Target, a DUF6578 domain-containing protein from Curtobacterium (possibly one domain of it): MAEADDLMKVWVPRWYLEDAGLEFAKGQNVSWLVLPANAEWYKDMLGADAPTWEIDSVASDSSKMVPISGAIGDIWAIAPKFSENPVRSAVDRWPSGASAQRLDDTSNIQNLDISIHVTGFVVEVEIDS

Starting design, an 81-residue minibinder: NPPLIRVRDAEEPDSLEVEYAGRRYIIRRVGRLFVVRDADDLSNVRVLNAEQLAELLGGADEPAIRSIQLQLDYRAAKAAQ

The predicted pose of the binder on its target:
Amino acid sequence: MAEADDLMKVWVPRWYLEDAGLEFAKGQNVSWLVLPANAEWYKDMLGADAPTWEIDSVASDSSKMVPISGAIGDIWAIAPKFSENPVRSAVDRWPSGASAQRLDDTSNIQNLDISIHVTGFVVEVEIDS
Amino acid sequence: NPPLIRVRDAEEPDSLEVEYAGRRYIIRRVGRLFVVRDADDLSNVRVLNAEQLAELLGGADEPAIRSIQLQLDYRAAKAAQ
Repeated sequence: MAEADDLMKVWVPRWYLEDAGLEFAKGQNVSWLVLPANAEWYKDMLGADAPTWEIDSVASDSSKMVPISGAIGDIWAIAPKFSENPVRSAVDRWPSGASAQRLDDTSNIQNLDISIHVTGFVVEVEIDS
Repeated sequence: NPPLIRVRDAEEPDSLEVEYAGRRYIIRRVGRLFVVRDADDLSNVRVLNAEQLAELLGGADEPAIRSIQLQLDYRAAKAAQ
């Protein structure tokens, strides 16, 4: 009965966790407000693993927000890599890859090998109903 | 044919130097906002949201602003250790 479209991948920026005092863990039930992610931009950083949703870290227009509810699956801490990519943007330094490490919860970020380079997380949410 | 936005690490460890159309800025991020100083006159400080930063940089599109934000996040994470 489970369908693949019940799993959402959500970007959560590290600064947002720190500003909001947000903590979460695998298996935890959450109720979040999310926005559609810019898939092209995230695809440059993460390829096939790119999230299609993000925590509202850029806009505050509540009419674009989508409430979601579900259980957290895997959490991936992301350390971006950059290169020059003038073809994609007028900006001469652009995300081009990432290192990723799995976490069980956000309280353990300091234990990661990549902890000083982590800018955010790809969080899987298994949507209820 | 818009000018290129050039991004380099600033001397300040939490900041970037961003050049657009011959103008140089020192930018750091505070939450959803950007503290922007003219590199040639550091007393000229502006606090901008993402839309205002895009306007400052010649109408930069959302992916461009997100690249700058991600790079600022990277700088901030490194600087905090």

The binder's second helix lies across a largely hydrophobic target surface that includes W41, P80, F82 and W94. Its N-terminal segment runs beside target A90 to R93, while its third strand and the following loop reach target W15. All structures and binding outcomes here are computed, with no measurements behind them.

Each design modifies the working design, the best so far. Replacements always refer to binder residues.

## Design 1

Problem: I5 pairs with the backbone of target A90 and D92, Q69 grazes target V58, and L70 nestles among target W41, P80, F82, P95 and T119. Do I5L, Q69H and L70M weaken or strengthen predicted association?

Solution: They weaken it greatly. L5 keeps the pairing, H69 meets target W15 and V58, and M70 trades target P95 for W11. Methionine may fit the pocket less well, though its effect is not isolated.

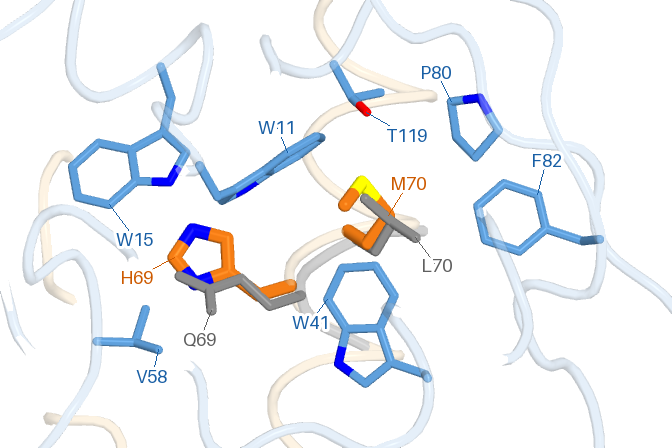
L70M and Q69H near target W15, W41 and F82, with old side chains gray, new ones orange and target residues blue. These views use one predicted model apiece and draw its polar contacts as dashes; only those that persist from model to model count as bonds in the text.

## Design 2

Problem: R6 touches target D92, R29 touches target W15, and helical R66 forms a salt bridge with target E54. Do R6Y, R29I and R66V make a better binder?

Solution: No, it is predicted to be far poorer and cannot be placed reliably on the target. Removing arginines beside acidic residues may be costly.

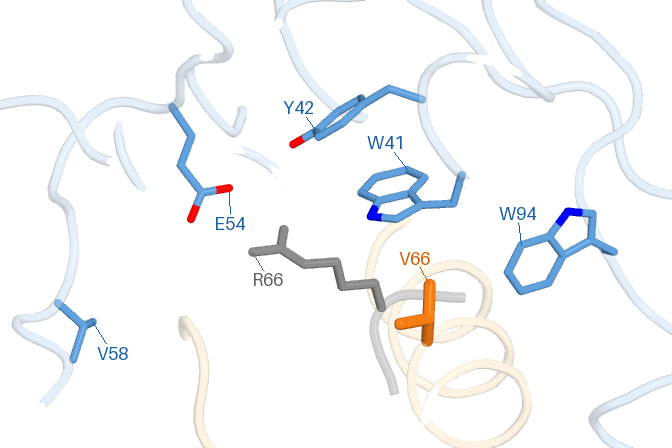
R66V near target W41, E54 and V58.

## Design 3

Problem: L4 touches target A90 and D92, V7's backbone bonds to target D92, and helical P63 rests on target W94. Do L4F, V7T and P63L qualify as an improvement?

Solution: They do; predicted binding rises, and this becomes the working design. F4 touches target A90, T7 adds hydrogen bonds to target D92 and R93, and L63 spans target E40, W41 and W94. Threonine's hydroxyl and leucine's broader packing may both help.

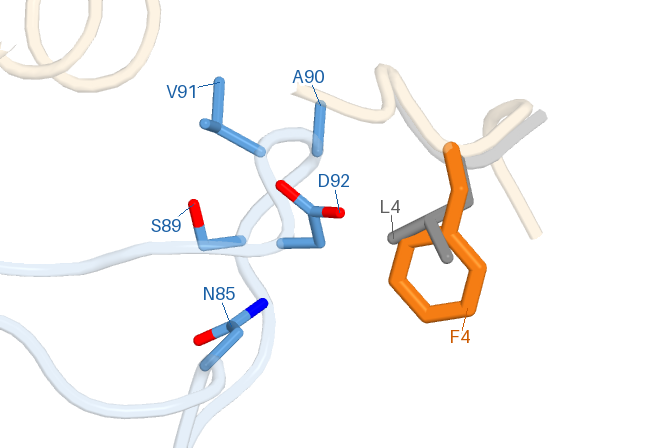
L4F near target A90, V91 and D92.

## Design 4

Problem: Helical L63, R66 and L70 all touch target W41, and R66 pairs with target E54. Do L63D, R66Q and L70F weaken or strengthen modelled association?

Solution: They weaken it sharply. D63 sits near the like-charged target E40, Q66 loses the salt bridge, and F70 contacts target W11, Y42 and M45 instead of P80, P95 and T119. Both charge and shape seem mismatched.

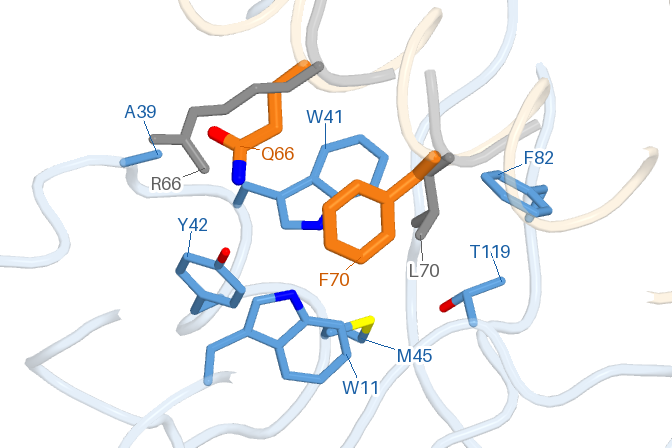
L70F and R66Q near target W41, Y42 and M45.

## Design 5

Problem: R8 grazes target R93, S67 hydrogen-bonds to that residue's backbone, and L70 occupies the hydrophobic pocket. Is the R8M, S67I, L70E version a better binder?

Solution: No, it is expected to be much poorer. I67 gives up the hydrogen bond. E70 bonds to target T119, but probably not well enough to repay burying a charge.

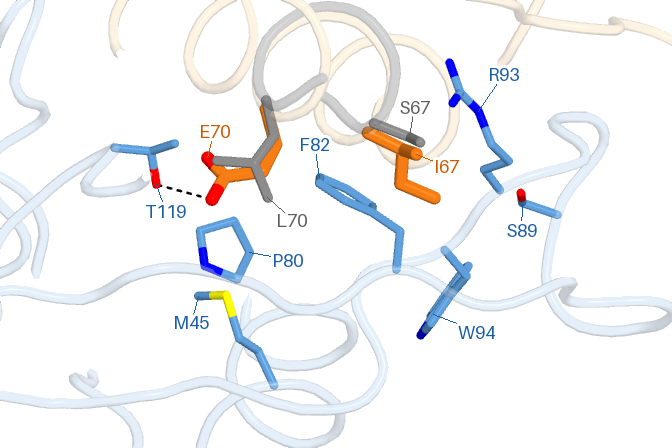
L70E and S67I near target F82, R93 and T119.

## Design 6

Problem: R29 rests on target W15, loop residue G31 skims it, and helical D73 touches target T119. Do R29S, G31S and D73E qualify as an improvement?

Solution: They don't; predicted binding is about level, so they are not kept. S29 leaves target W15, but S31 and E73 both reach it, and S31 bonds to target D19. Gains and losses may cancel.

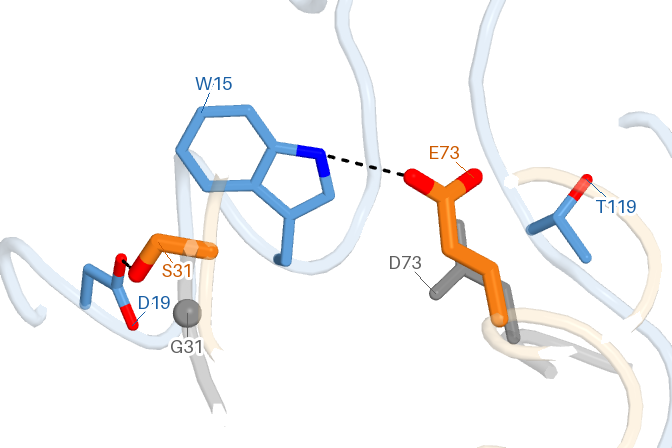
D73E and G31S near target W15, D19 and T119.

## Design 7

Problem: I26 and V47 lie in strands and I65 in the second helix, all without lasting target contact. Do I26V, V47I and I65M weaken or strengthen predicted association?

Solution: They strengthen it and join the working design. The new side chains also lack lasting target contact, so the interface does not explain the gain. Packing within the binder might.

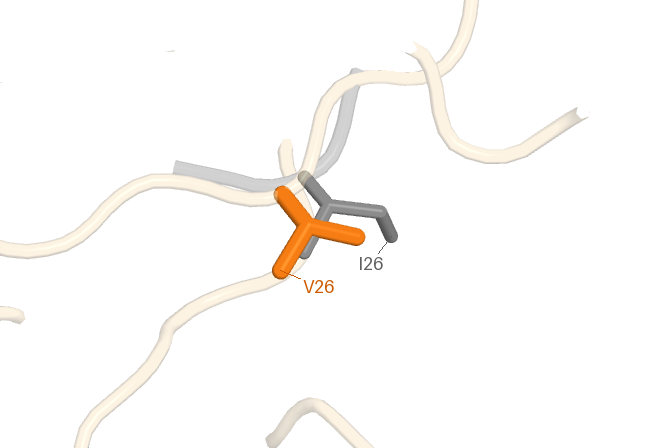
I26V, with no target residue close enough to draw.

## Design 8

Problem: I5 touches target V91, T7 bonds to target D92 and R93, and R29 meets target W15. Do I5V, T7A and R29P make a better binder?

Solution: No, predicted binding is far poorer. V5 and A7 keep their backbone bonds, but these side-chain contacts disappear at all three positions. The smaller residues probably grip less, and proline may distort the third strand.

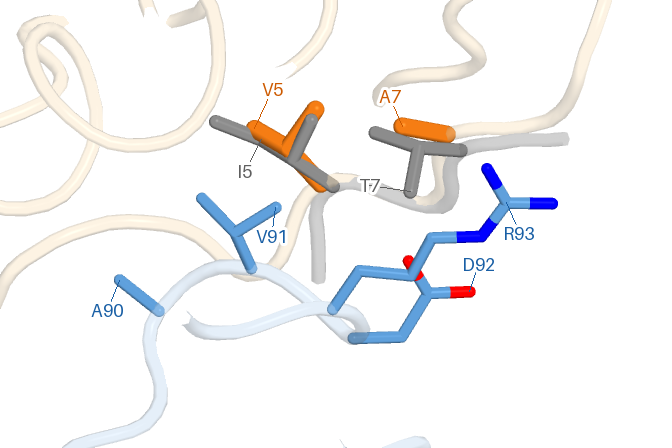
I5V and T7A near target V91, D92 and R93.

## Design 9

Problem: Strand residues R8 and L16 brush target R93, and R29 lies against target W15. Do R8E, L16M and R29K count as an improvement?

Solution: They don't; computed binding falls. E8 and M16 make no lasting contact, and K29 only skims target W15. Lysine may cover that ring less well, with nothing added nearby to compensate as in design 6.

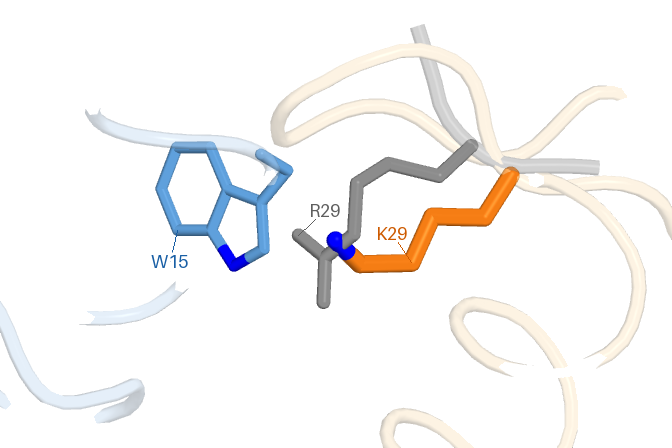
R29K beside target W15.

## Design 10

Problem: R6 and R8 lightly touch target D92 and R93 respectively, and R66 pairs with target E54. Do R6S, R8E and R66Y weaken or strengthen predicted association?

Solution: They weaken it greatly. Y66 touches target N38 and W41 but cannot form the salt bridge. That loss is a plausible cause, since positions 6 and 8 remain peripheral.

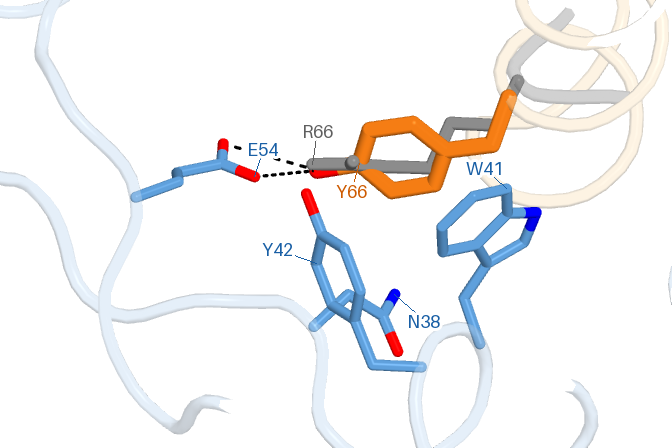
R66Y near target N38, W41 and E54.

## Design 11

Problem: R29 meets target W15, L63 spans target E40, W41 and W94, and helical Q71 bonds to target R93. Is the R29Y, L63F, Q71E version a better binder?

Solution: No, it is predicted to be much poorer. No dependable bound arrangement emerges, so contacts cannot show which replacement matters.

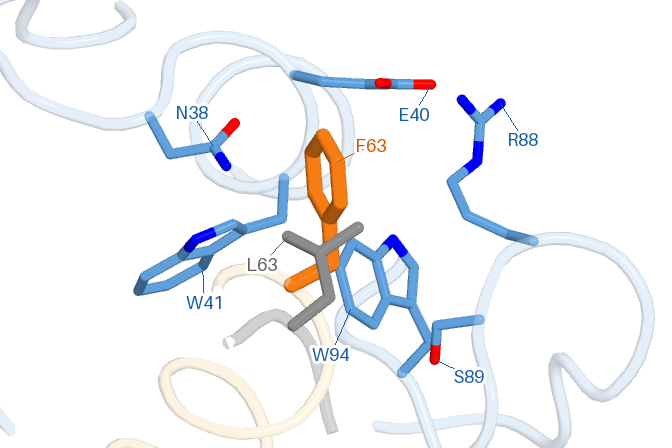
L63F near target E40, W41 and W94.

## Design 12

Problem: R6 skims target D92, R29 touches target W15, and loop residue R32 bonds to the backbone of target S57. Do R6E, R29Q and R32V qualify as an improvement?

Solution: They don't; predicted binding drops steeply. V32 still touches target W15 and V58 but loses the hydrogen bond, while Q29 hardly reaches target W15. This edge probably loosens, and E6 may repel target D92.

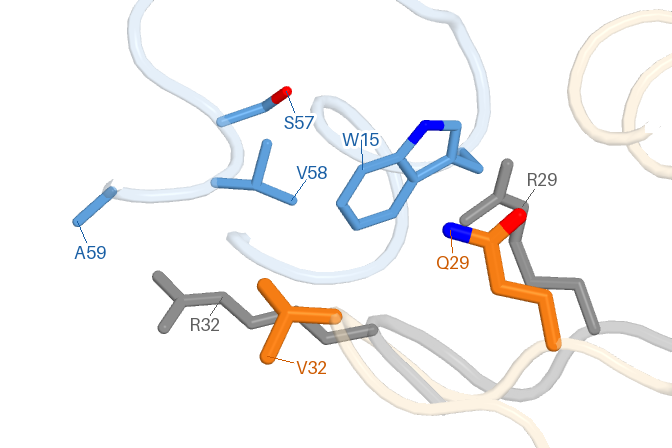
R32V and R29Q near target W15, S57 and V58.

## Design 13

Problem: L63 and S67 lie against target W41 and W94, S67 bonds to target R93's backbone, and A64 touches target V91. Do L63N, A64L and S67Q weaken or strengthen modelled association?

Solution: They weaken it severely. N63 exchanges its packing for a bond to target E40's backbone, L64 stays on target V91, and Q67 bonds to target S89 instead. Binder T7 and Q71 lose their bonds to target R93's side chain, suggesting that added bulk disturbs the fit.

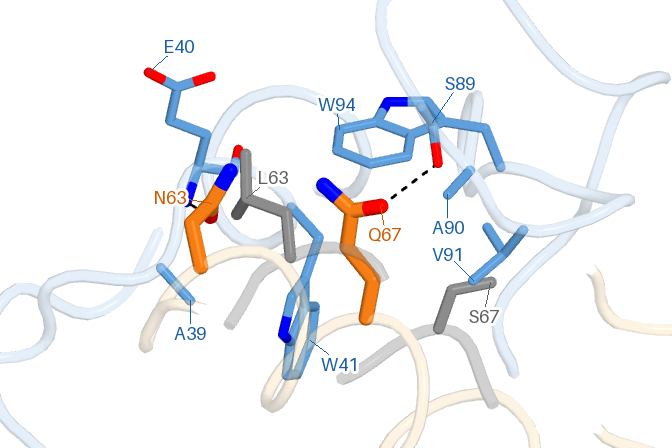
S67Q and L63N near target E40, S89 and W94.

## Design 14

Problem: L63 touches target W41 and W94, L70 fills the pocket, and Q71 bonds to target R93. Do L63M, L70T and Q71E make a better binder?

Solution: No, predicted binding is far poorer. M63 keeps leucine's contacts, but T70 loses target P95 and T119. E71 forms a salt bridge with target R93 while binder T7 and D9 lose their bonds to it. The pocket seems underfilled, and the new charge may displace existing partners.

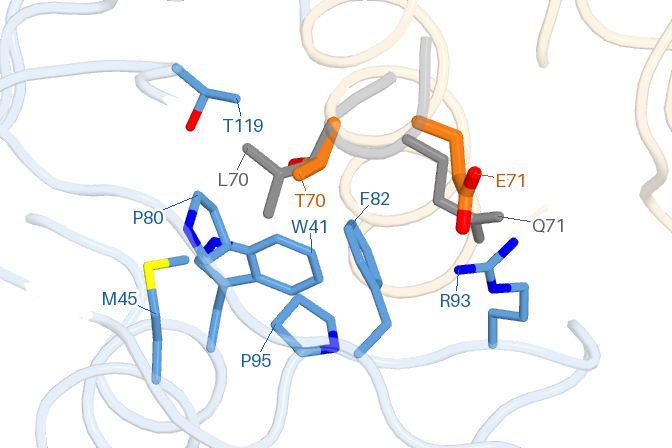
L70T and Q71E near target F82, R93 and P95.

## Design 15

Problem: I5 touches target V91, helical A77 grazes target R14, and terminal Q81 meets target I116. Do I5L, A77Y and Q81I count as an improvement?

Solution: They don't; predicted binding is roughly flat, and the working design stays. L5 preserves isoleucine's contacts, Y77 rests on target R14 and bonds to target W15's backbone, and I81 loses contact. These changes may offset each other.

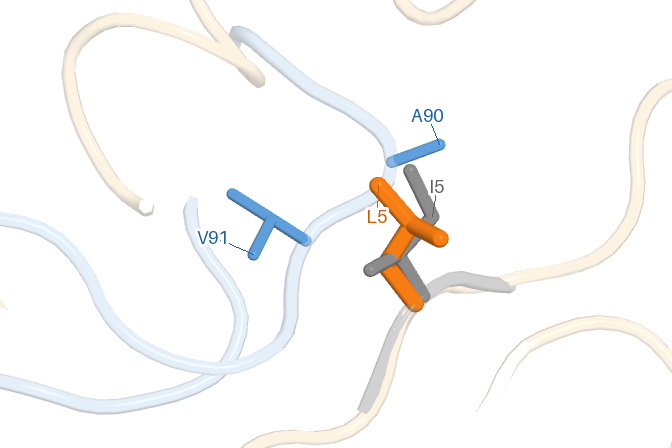
I5L near target A90 and V91.

## Design 16

Problem: A64 touches target V91, L70 sits between target W41 and F82, and Q71 bonds to target R93. Do A64L, L70M and Q71E weaken or strengthen predicted association?

Solution: They weaken it greatly, leaving the binder's placement uncertain. Each replacement also appears in another much poorer design, but none is tested alone.

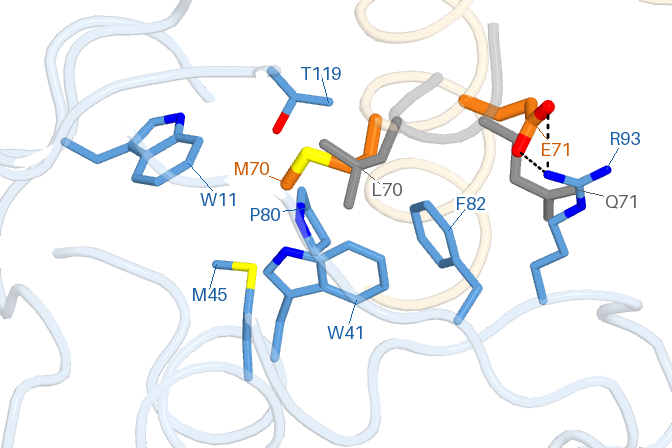
L70M and Q71E near target W41, F82 and R93.

## Design 17

Problem: F4 now touches target P86 and A90 to D92, S67 bonds to target R93's backbone, and L70 fills the pocket. Is the F4V, S67F, L70D version a better binder?

Solution: No, it is expected to be far poorer, and no reliable complex emerges. Charge in the hydrophobic pocket and bulk at position 67 are plausible causes.

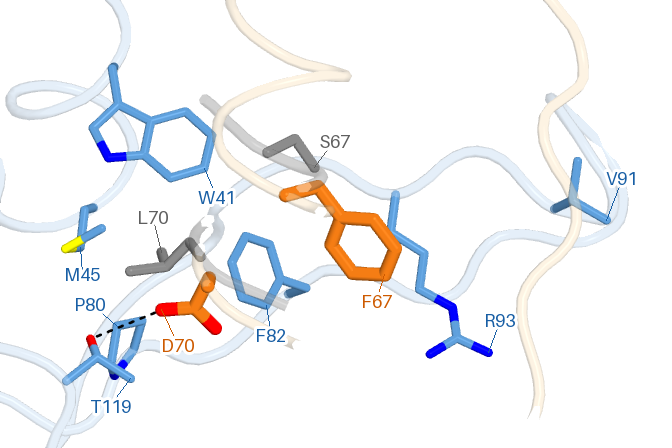
L70D and S67F near target W41, F82 and R93.

## What the predictions favor

Design 7 is the best overall, with far better predicted binding than the start. It carries L4F, V7T, I26V, V47I, P63L and I65M.

Final sequence: NPPFIRTRDAEEPDSLEVEYAGRRYVIRRVGRLFVVRDADDLSNVRILNAEQLAELLGGADELAMRSIQLQLDYRAAKAAQ

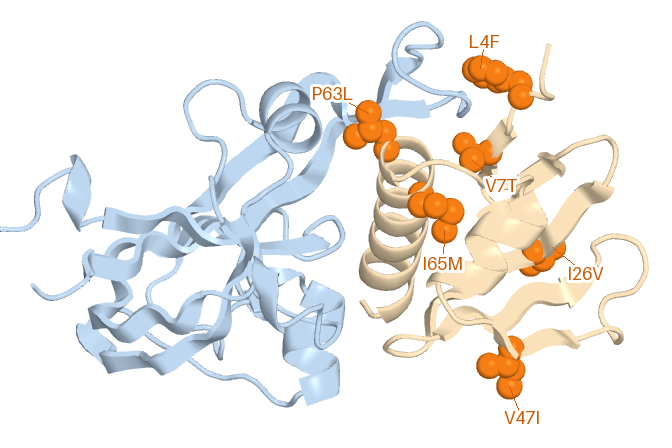
The final complex, with the target pale blue, the binder pale orange and side chains that differ from the start as orange spheres.

Because replacements come in groups, preferences at single positions are inferences. On the helix, the predictions favor leucine at 70 in the hydrophobic pocket, leucine at 63 against target W41 and W94, and a small hydrogen-bonding serine at 67. Around these, R66 pairs with target E54, neutral Q71 bonds to target R93, and Y74, never varied, covers target P80 and F82.

At the edges, they favor hydrophobic residues at 4 and 5, T7 and D9 as partners for target R93, R32's bond to target S57, and some contact with target W15. They argue against charging or reshaping position 70, enlarging 67, making 63 polar or removing the positive charge at 66. New hydrogen bonds and salt bridges appear to be a poor trade when they cost this existing fit.